# Mutating a minibinder against an Amycolatopsis anti-sigma factor antagonist

The target is an anti-sigma factor antagonist from Amycolatopsis.

Target sequence: MTPQPPVPHPGSLSLSTHWPEPDVVVLSVAGDLDMLTSPQLSESLQKLLERSPRRIVVDLTKVDFLGSAGLAALVTAHERVESRESLRIVASARETQRAFQMTGLDELLALYPTAEAALADG

Starting binder: SEEGEENSVRILIIERILRRMIEYYEEENGEDDEDVEEIKERIKQILSNKLNYEELLQKASEIYDEILEKLEKGEEN

The predicted pose of the binder on its target:
């Protein structure tokens, strides 16, 4: 059995949450969202959705790689919210914005250029 | 079953993503671009093979990475 060469993915993923209001949560995502790490994002989103927050902000600012598995996790979460604006995605990096534009998900998901914009009322 | 229905929905989402990616790439590079034609054929094969979710996701990730790389290179030229 030959060892596999170093693979640029799998990456590592860091997830953290904070609650700027009792019913508003920011899920901060750092690292790579690929097939190996995206289940962690899906699980975190599911747990947050079970609490029925008014708003979930998924902040992708520190994501280095946004793979199709990560995008699928976001769409699955979108399907579980009652309104599009309940799930807000922060996509500030050009590569991240292109990923949403290229897949057409910028038309489905509520995208914001900054966490400040995603947290504004409205 | 509900698990079967969720996997079917996830497959449709990935297939939608695949179709949108080639539409976007074609819009940026034109229908006659050799890379566009090659990627279209690969996506057609992926969609026709009735892959399970994990296989489809792996193939879609490979296409996704390749398209992103080609778009970056094209914009810098």
């Amino acid at each position: 059995m030959t060892p596999q060469p170093p693979v640029p993915h799998p990456g590592s993923l860091s997830l953290s949450t904070h609650w700027p209001e009792p019913d508003v949560v920011v899920l901060s995502v750092a690292g790579d969202l690929d097939m190996l790490t995206s289940p962690q994002l899906s699980e975190s989103l599911q747990k947050l959705l079970e609490r029925s927050p008014r708003r979930i902000v998924v902040d992708l600012t520190k994501v280095d790689f946004l793979g199709s598995a990560g995008l699928a996790a976001l769409v699955t979460a979108h399907e579980r919210v009652e309104s599009r604006e309940s799930l807000r995605i922060v996509a500030s990096a050009r590569e991240t914005q292109r990923a949403f534009q290229m897949t057409g998900l910028d038309e489905l998901l509520a995208l914001y250029p900054t966490a400040e914009a995603a947290l504004a009322d409205g | 079953s509900e698990e079967g229905e969720e996997n079917s929905v996830r497959i449709l989402i990935i297939e939608r993503i695949l179709r949108r990616m080639i539409e976007y790439y074609e819009e940026e590079n034109g229908e006659d671009d050799e890379d566009v034609e090659e990627i279209k054929e690969r996506i057609k094969q992926i969609l026709s093979n009735k892959l399970n979710y994990e296989e489809l996701l792996q193939k879609a990730s490979e296409i996704y990475d390749e398209i992103l790389e080609k778009l970056e290179k094209g914009e810098e030229n």

All structures and binding effects here are computed, and none has been tested experimentally.

## L68Q and E72K

Together, L68Q and E72K are predicted to strengthen binding. On the binder's third helix, Leu68 rests against the target's Arg98 and Met102, whereas Gln68 only grazes these and Leu66, Glu95 and Ala99. Binder position 72 brushes Arg98 with either charge. A polar amide may suit this partly charged patch, but such light contacts hardly explain the gain. This mutant becomes the incumbent.

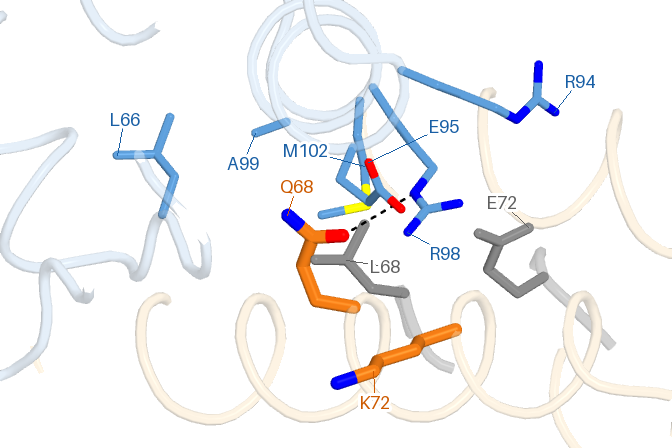
L68Q and E72K near target Glu95, Arg98 and Met102, with old side chains gray, new ones orange and target residues blue. Only one of the repeated predictions is pictured each time, with dashes for its possible hydrogen bonds; the text goes by what most predictions agree on, which may be fewer bonds.

## I67Y and L71W

Where I67Y and L71W are made, predicted affinity falls steeply. The binder's Ile67 lies against target Met102, and its Leu71 against Arg98. With aromatics at both third-helix positions the complex cannot be modeled reliably, perhaps because the rings are too bulky. Both mutations are dropped.

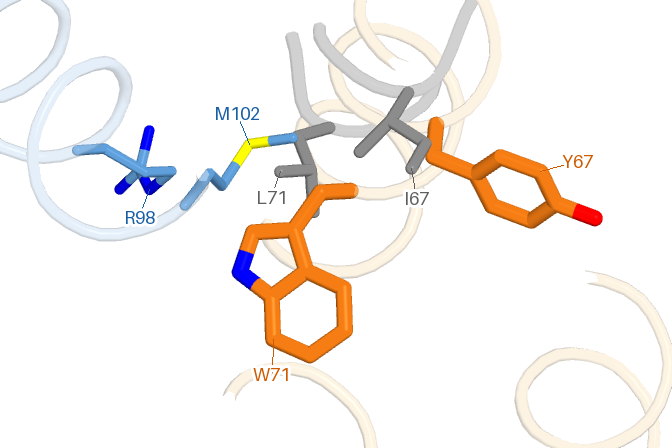
L71W and I67Y beside target Arg98 and Met102.

## S61H and E75Q

Introduced into the incumbent, S61H and E75Q produce a predicted loss in binding. His61 keeps the serine's hydrogen bond to target Ser68 and adds packing there. In the binder's terminal loop, Gln75 trades salt bridges with target Arg94 and Arg98 for a hydrogen bond to Arg98, while binder Tyr64 loses touch with Ala99. The lost charge pairing may outweigh relief from repulsion by the target's Glu95. The incumbent stays.

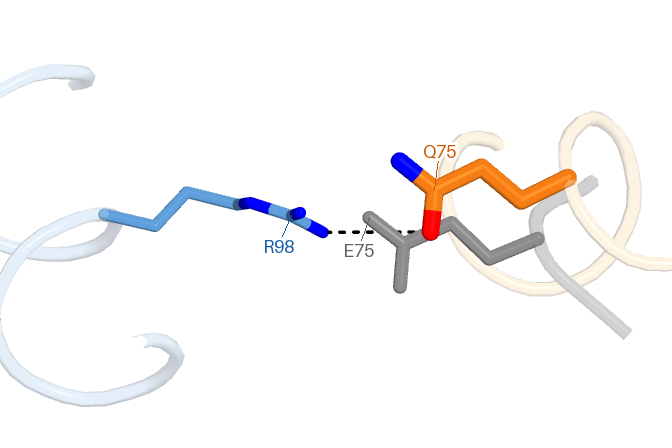
E75Q beside target Arg98, with the old binder laid onto the new pose.

## Y24K and Y64F

Against the incumbent, Y24K with Y64F is predicted to be far weaker, and no dependable pose emerges. Tyr24, on the binder's first helix, covers target Arg98, Gln101 and Met102. Binder Tyr64 hydrogen-bonds to the target's Leu66 backbone and nestles among Gly67, Ser68, Leu71, Ala99, Met102 and Thr103. Phenylalanine cannot make that bond, and lysine puts a charge near Arg98, so either could be responsible. Neither is kept.

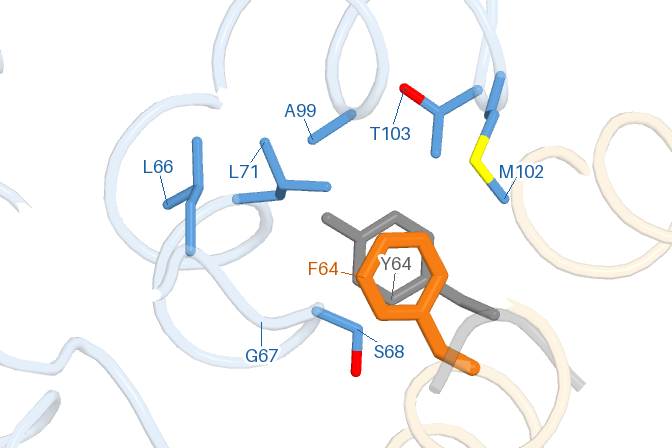
Y64F among target Leu66, Ser68, Leu71 and Met102.

## R10Y, I17F and Y64E

The R10Y, I17F, Y64E mutant is expected to lose affinity, and its placement is uncertain. On the first helix, it gives up Arg10's salt bridge to target Glu79 and enlarges Ile17, which sits against target Thr103 and Leu105. It also puts a carboxylate in Tyr64's largely nonpolar niche, which is plausibly costly. The mutant is set aside.

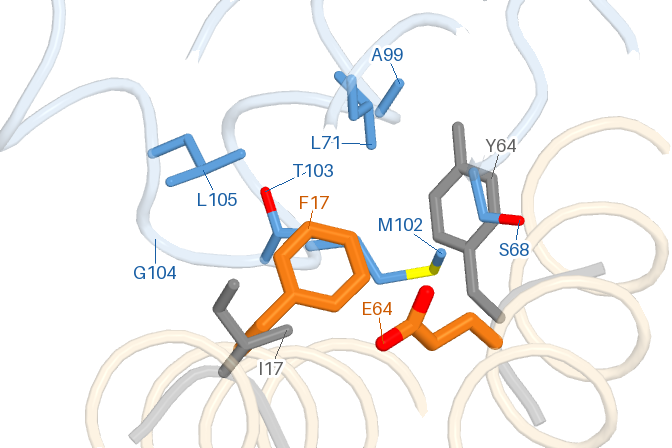
Y64E and I17F near target Leu71, Met102, Thr103 and Leu105, with the mutant laid onto the earlier pose.

## R10F, Y24E and I67R

R10F, Y24E and I67R greatly weaken predicted binding and are discarded. The salt bridge to target Glu79 is again forfeited, and binder residues 24 and 67, both neighbors of target Met102, become charged. Methionine generally prefers nonpolar company, but without a trustworthy pose this remains an inference.

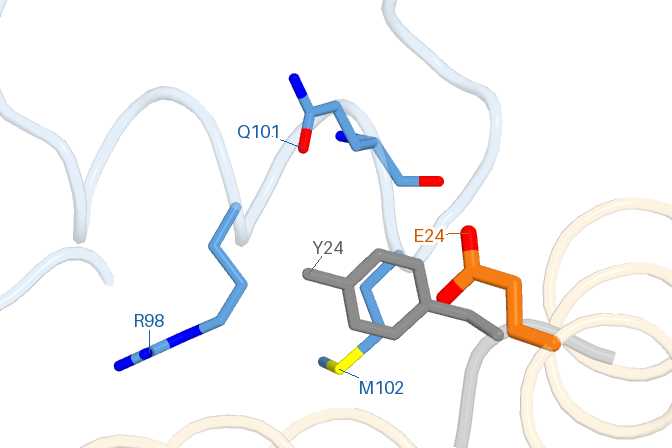
Y24E near target Arg98, Gln101 and Met102, with the mutant laid onto the earlier pose.

## R16E and Y64L

With R16E and Y64L, modeled affinity drops sharply and the docking becomes unreliable. Arg16, on the first helix, pairs with target Glu107, which a glutamate would probably repel. Leu64 stays hydrophobic but lacks the hydroxyl that reaches the target's Leu66 backbone. Their effects cannot be separated, and the incumbent stands.

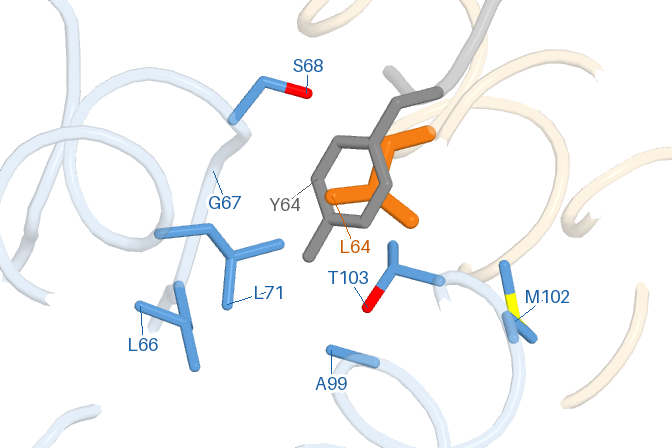
Y64L among target Leu66, Leu71, Ala99 and Met102.

## R20F, S61H and Y64V

In the incumbent, R20F, S61H and Y64V produce a large predicted loss, leaving no credible pose. The first helix's Arg20 lies along target Thr103 and Gly104 and pairs with Glu107, which phenylalanine cannot do. The binder's Ser61, a hydrogen-bond partner of target Ser68, grows, while valine fills much less of Tyr64's niche. None is carried forward.

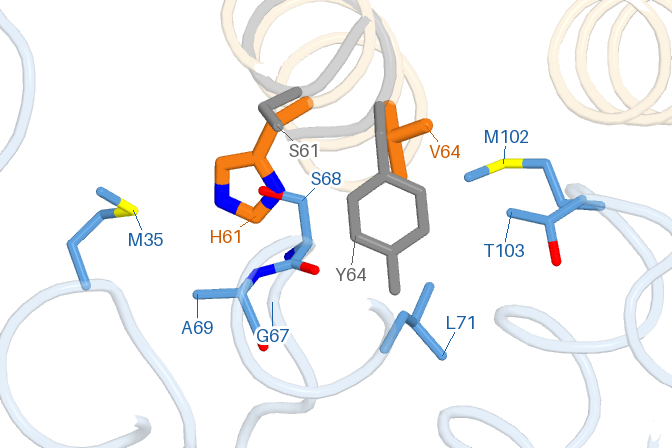
Y64V and S61H near target Ser68, Leu71 and Met102, with the mutant laid onto the earlier pose.

## R20N, L71G and E76W

Compared with the incumbent, the combination of R20N, L71G and E76W is predicted to bind more strongly. Asn20 gives up the Glu107 salt bridge but hydrogen-bonds to the target backbone at Gln101 and Met102, still touching Thr103. A short amide seems well suited to the exposed backbone at a helix end. Binder Gly71 scarcely reaches target Arg98, but Trp76, replacing a loop glutamate with no steady contact, leans on it.

Elsewhere, binder Asp65 gains hydrogen bonds to target Ser68 and binder Gln68 meets target Phe65, while binder Glu75 loses its salt bridges. No single mutation can take the credit, and all three enter the incumbent.

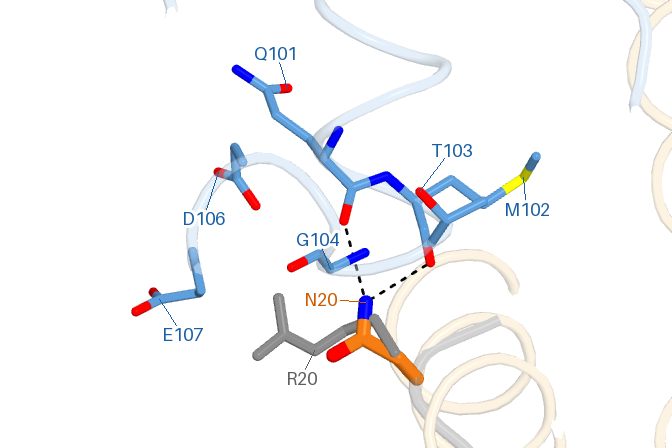
R20N beside target Gln101, Met102, Thr103 and Glu107.

## Y64I and G71E

The Y64I, G71E mutant is expected to gain a great deal of affinity and becomes the incumbent. Ile64 keeps only the target's Ser68 and Met102 from the tyrosine's broad niche, while Glu71 forms a salt bridge with Arg98. Binder Gln68 now supplies the hydrogen bond to the Leu66 backbone, and binder Tyr25 reaches Met102. The binder's Arg10 loses its Glu79 salt bridge, and Tyr24 leaves Arg98.

Tyr64 is therefore replaceable. Its earlier substitutions came with other partners and before Asn20, so they do not show that isoleucine is uniquely suitable.

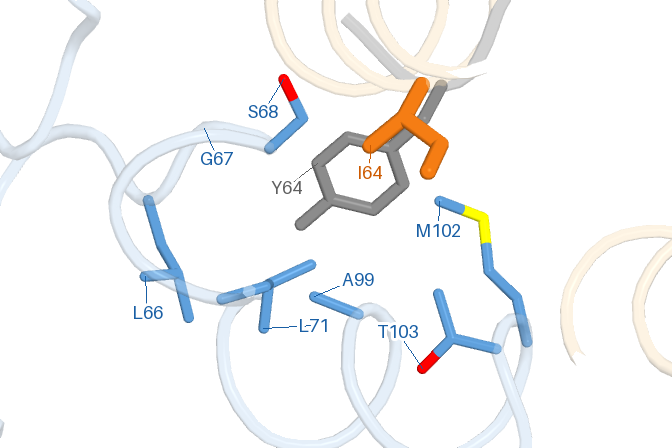
Y64I among target Leu66, Ser68 and Met102.

## S8K and E66D

S8K and E66D weaken predicted binding substantially and are rejected. Neither binder position, on the first and third helices respectively, touches the target steadily before or after. Yet binder Met21 loses its backbone hydrogen bond with target Met102. Aspartate's poorer helix propensity might shift the binder, but the contacts establish no cause.

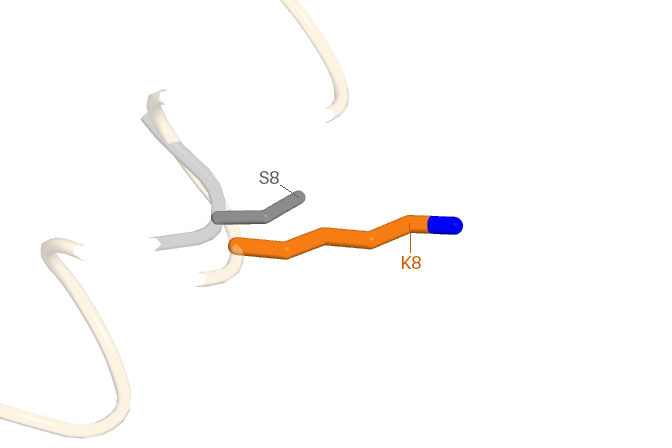
S8K, with the old binder laid onto the new pose and no target residue close enough to draw.

## E69R and E75D

Where E69R and E75D are made, computed affinity slips. On the third helix, Arg69 settles against target Phe65, which the glutamate only skims, while binder residue 75 has no steady contact either way. Arginine often sits well against an aromatic ring, so the contacts leave this loss unexplained. The incumbent is retained.

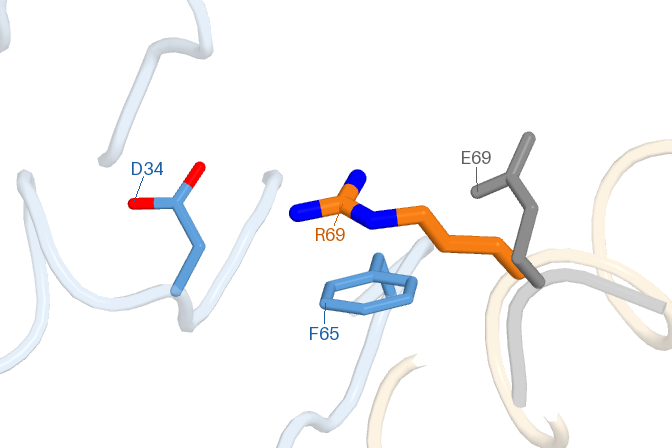
E69R near target Asp34 and Phe65.

## M21R, Y24D and D65P

Added to the incumbent, M21R, Y24D and D65P cause a severe predicted loss, with no reliable complex. Binder Met21 and Tyr24 both cover target Met102, and both become charged. Proline removes the Asp65 side chain that hydrogen-bonds to target Ser68 and probably distorts the third helix. Any of these could suffice, and none is kept.

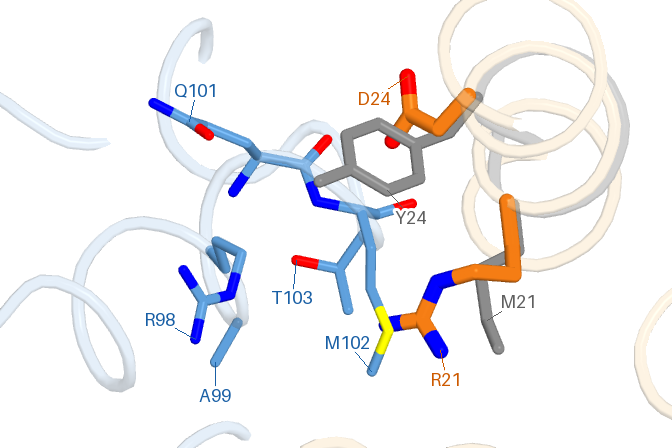
Y24D and M21R near target Gln101, Met102 and Thr103, with the mutant laid onto the earlier pose.

## I13F and E75D

Set against the incumbent, I13F with E75D is predicted to be roughly equivalent. Ile13, on the first helix, just brushes target Glu79, whereas Phe13 reaches the hydrophobic Val75, Leu105 and Leu108. Binder Asp75 stays uninvolved. The added packing either contributes little or is offset by E75D, and the incumbent is unchanged.

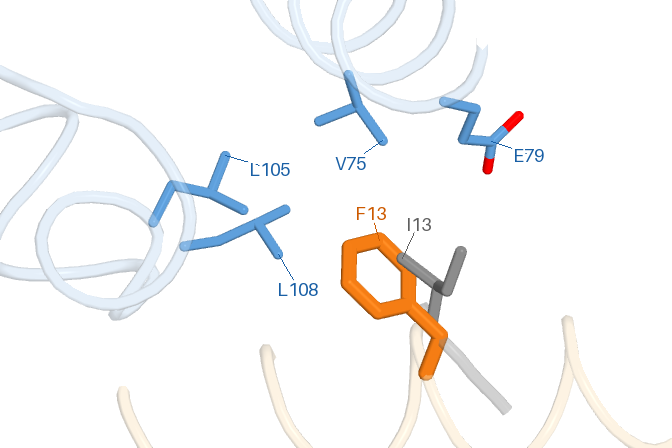
I13F near target Val75, Glu79, Leu105 and Leu108.

## I22L and E75D

The I22L, E75D mutant is expected to lose affinity and is not adopted. Neither first-helix position 22 nor loop position 75 contacts the target steadily, before or after. Altered packing within the binder is conceivable, but the interface offers no explanation.

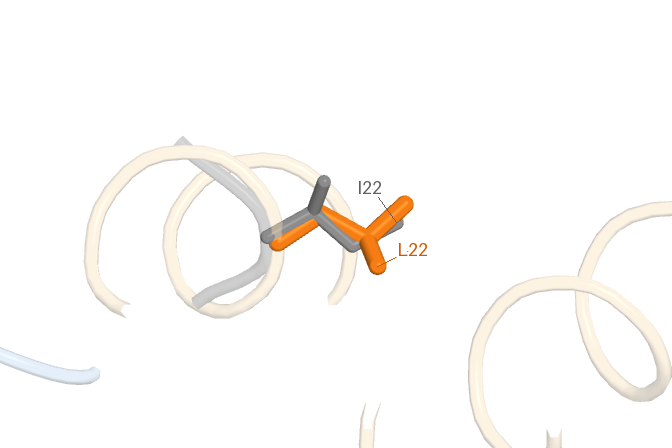
I22L, with no target residue close enough to draw.

## S8K and Q68M

S8K and Q68M are predicted to weaken binding. Binder Lys8 again makes no steady contact. Binder Met68 keeps target Phe65 and adds Ala99, but lacks the amide that hydrogen-bonds to the Leu66 backbone. That bond may be worth more than the extra packing, though S8K could contribute. Neither is retained.

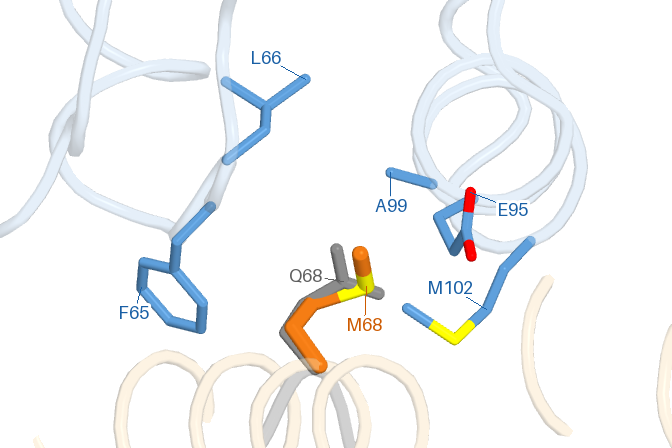
Q68M near target Phe65, Leu66 and Ala99.

## I64T and D65E

With I64T and D65E, predicted affinity plunges and the pose is uncertain. Threonine offers less nonpolar surface than Ile64 to target Ser68 and Met102. Glutamate keeps Asp65's charge but may be too long to reproduce its hydrogen bonds to the side chain and backbone of Ser68. The incumbent holds.

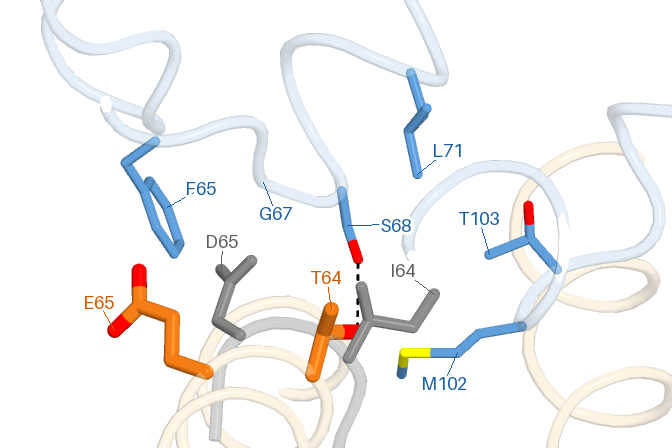
I64T and D65E near target Phe65, Ser68 and Met102.

## R16K and Y24M

Introduced into the incumbent, R16K and Y24M bring a large predicted loss and no dependable pose. Binder Arg16 has no steady target contact by now, so suspicion falls on losing Tyr24 from target Gln101 and Met102. A flat ring may matter here, since mutants carrying lysine, glutamate or aspartate also fare poorly, although none changes this position alone. Both mutations are dropped.

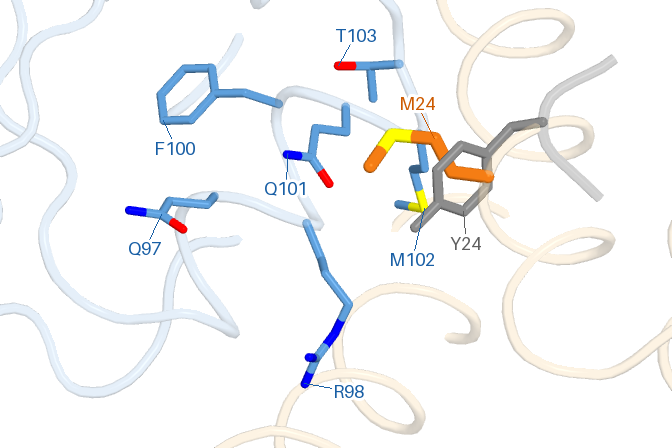
Y24M near target Gln101 and Met102, with the mutant laid onto the earlier pose.

## Q68M and E69R

Relative to the incumbent, Q68M with E69R is predicted to be weaker. Both new side chains lie against target Phe65, and Met68 reaches Ala99, but the Leu66 backbone bond is again lost. Binder Met21 gains target Thr103, and binder Glu71 gains Met102 as Ile64 loses it. Once more, added packing seems not to repay the missing bond, and the incumbent stays.

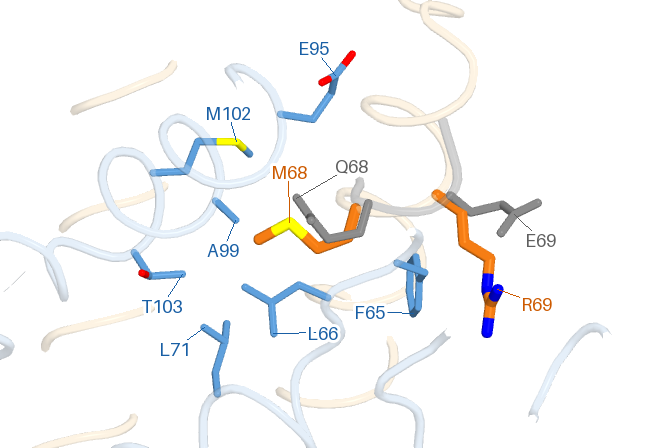
Q68M and E69R near target Phe65, Leu66, Ala99 and Met102.

## The best design and what the target wants

The best design is the incumbent established by Y64I and G71E. Relative to the start it carries R20N, Y64I, L68Q, L71E, E72K and E76W, and it is predicted to bind far more strongly, with a confidently modeled interface.

Final binder: SEEGEENSVRILIIERILRNMIEYYEEENGEDDEDVEEIKERIKQILSNKLNYEELLQKASEIIDEIQEKEKKGEWN

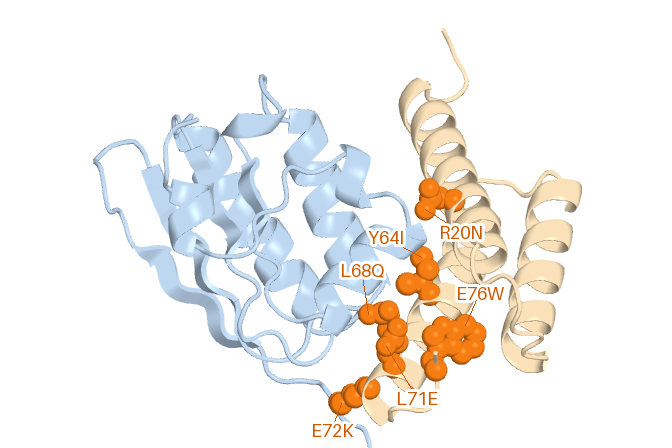
The final complex, with the target pale blue, the binder pale orange and side chains that differ from the start as orange spheres.

The predictions favor a hydrophobic collar around the target's Met102, formed by binder Met21, Tyr24, Tyr25, Ile64 and Ile67, with Ile17 against neighboring Thr103. Around it they favor polar groups of the right reach: Asn20 for the target backbone at Gln101 and Met102, Asp65 for Ser68, Gln68 for the Leu66 backbone, and Glu71 for Arg98. Binder Gln68 and Lys72 also rest against target Phe65.

The models argue against charges in the collar, losing the ring at binder position 24, pairing bulky aromatics at 67 and 71, proline or a longer acid at 65, and trading the amide at 68 for more packing. Even conservative changes away from the interface can lower predicted affinity. Because every mutant combines changes, these preferences remain inferences about individual positions.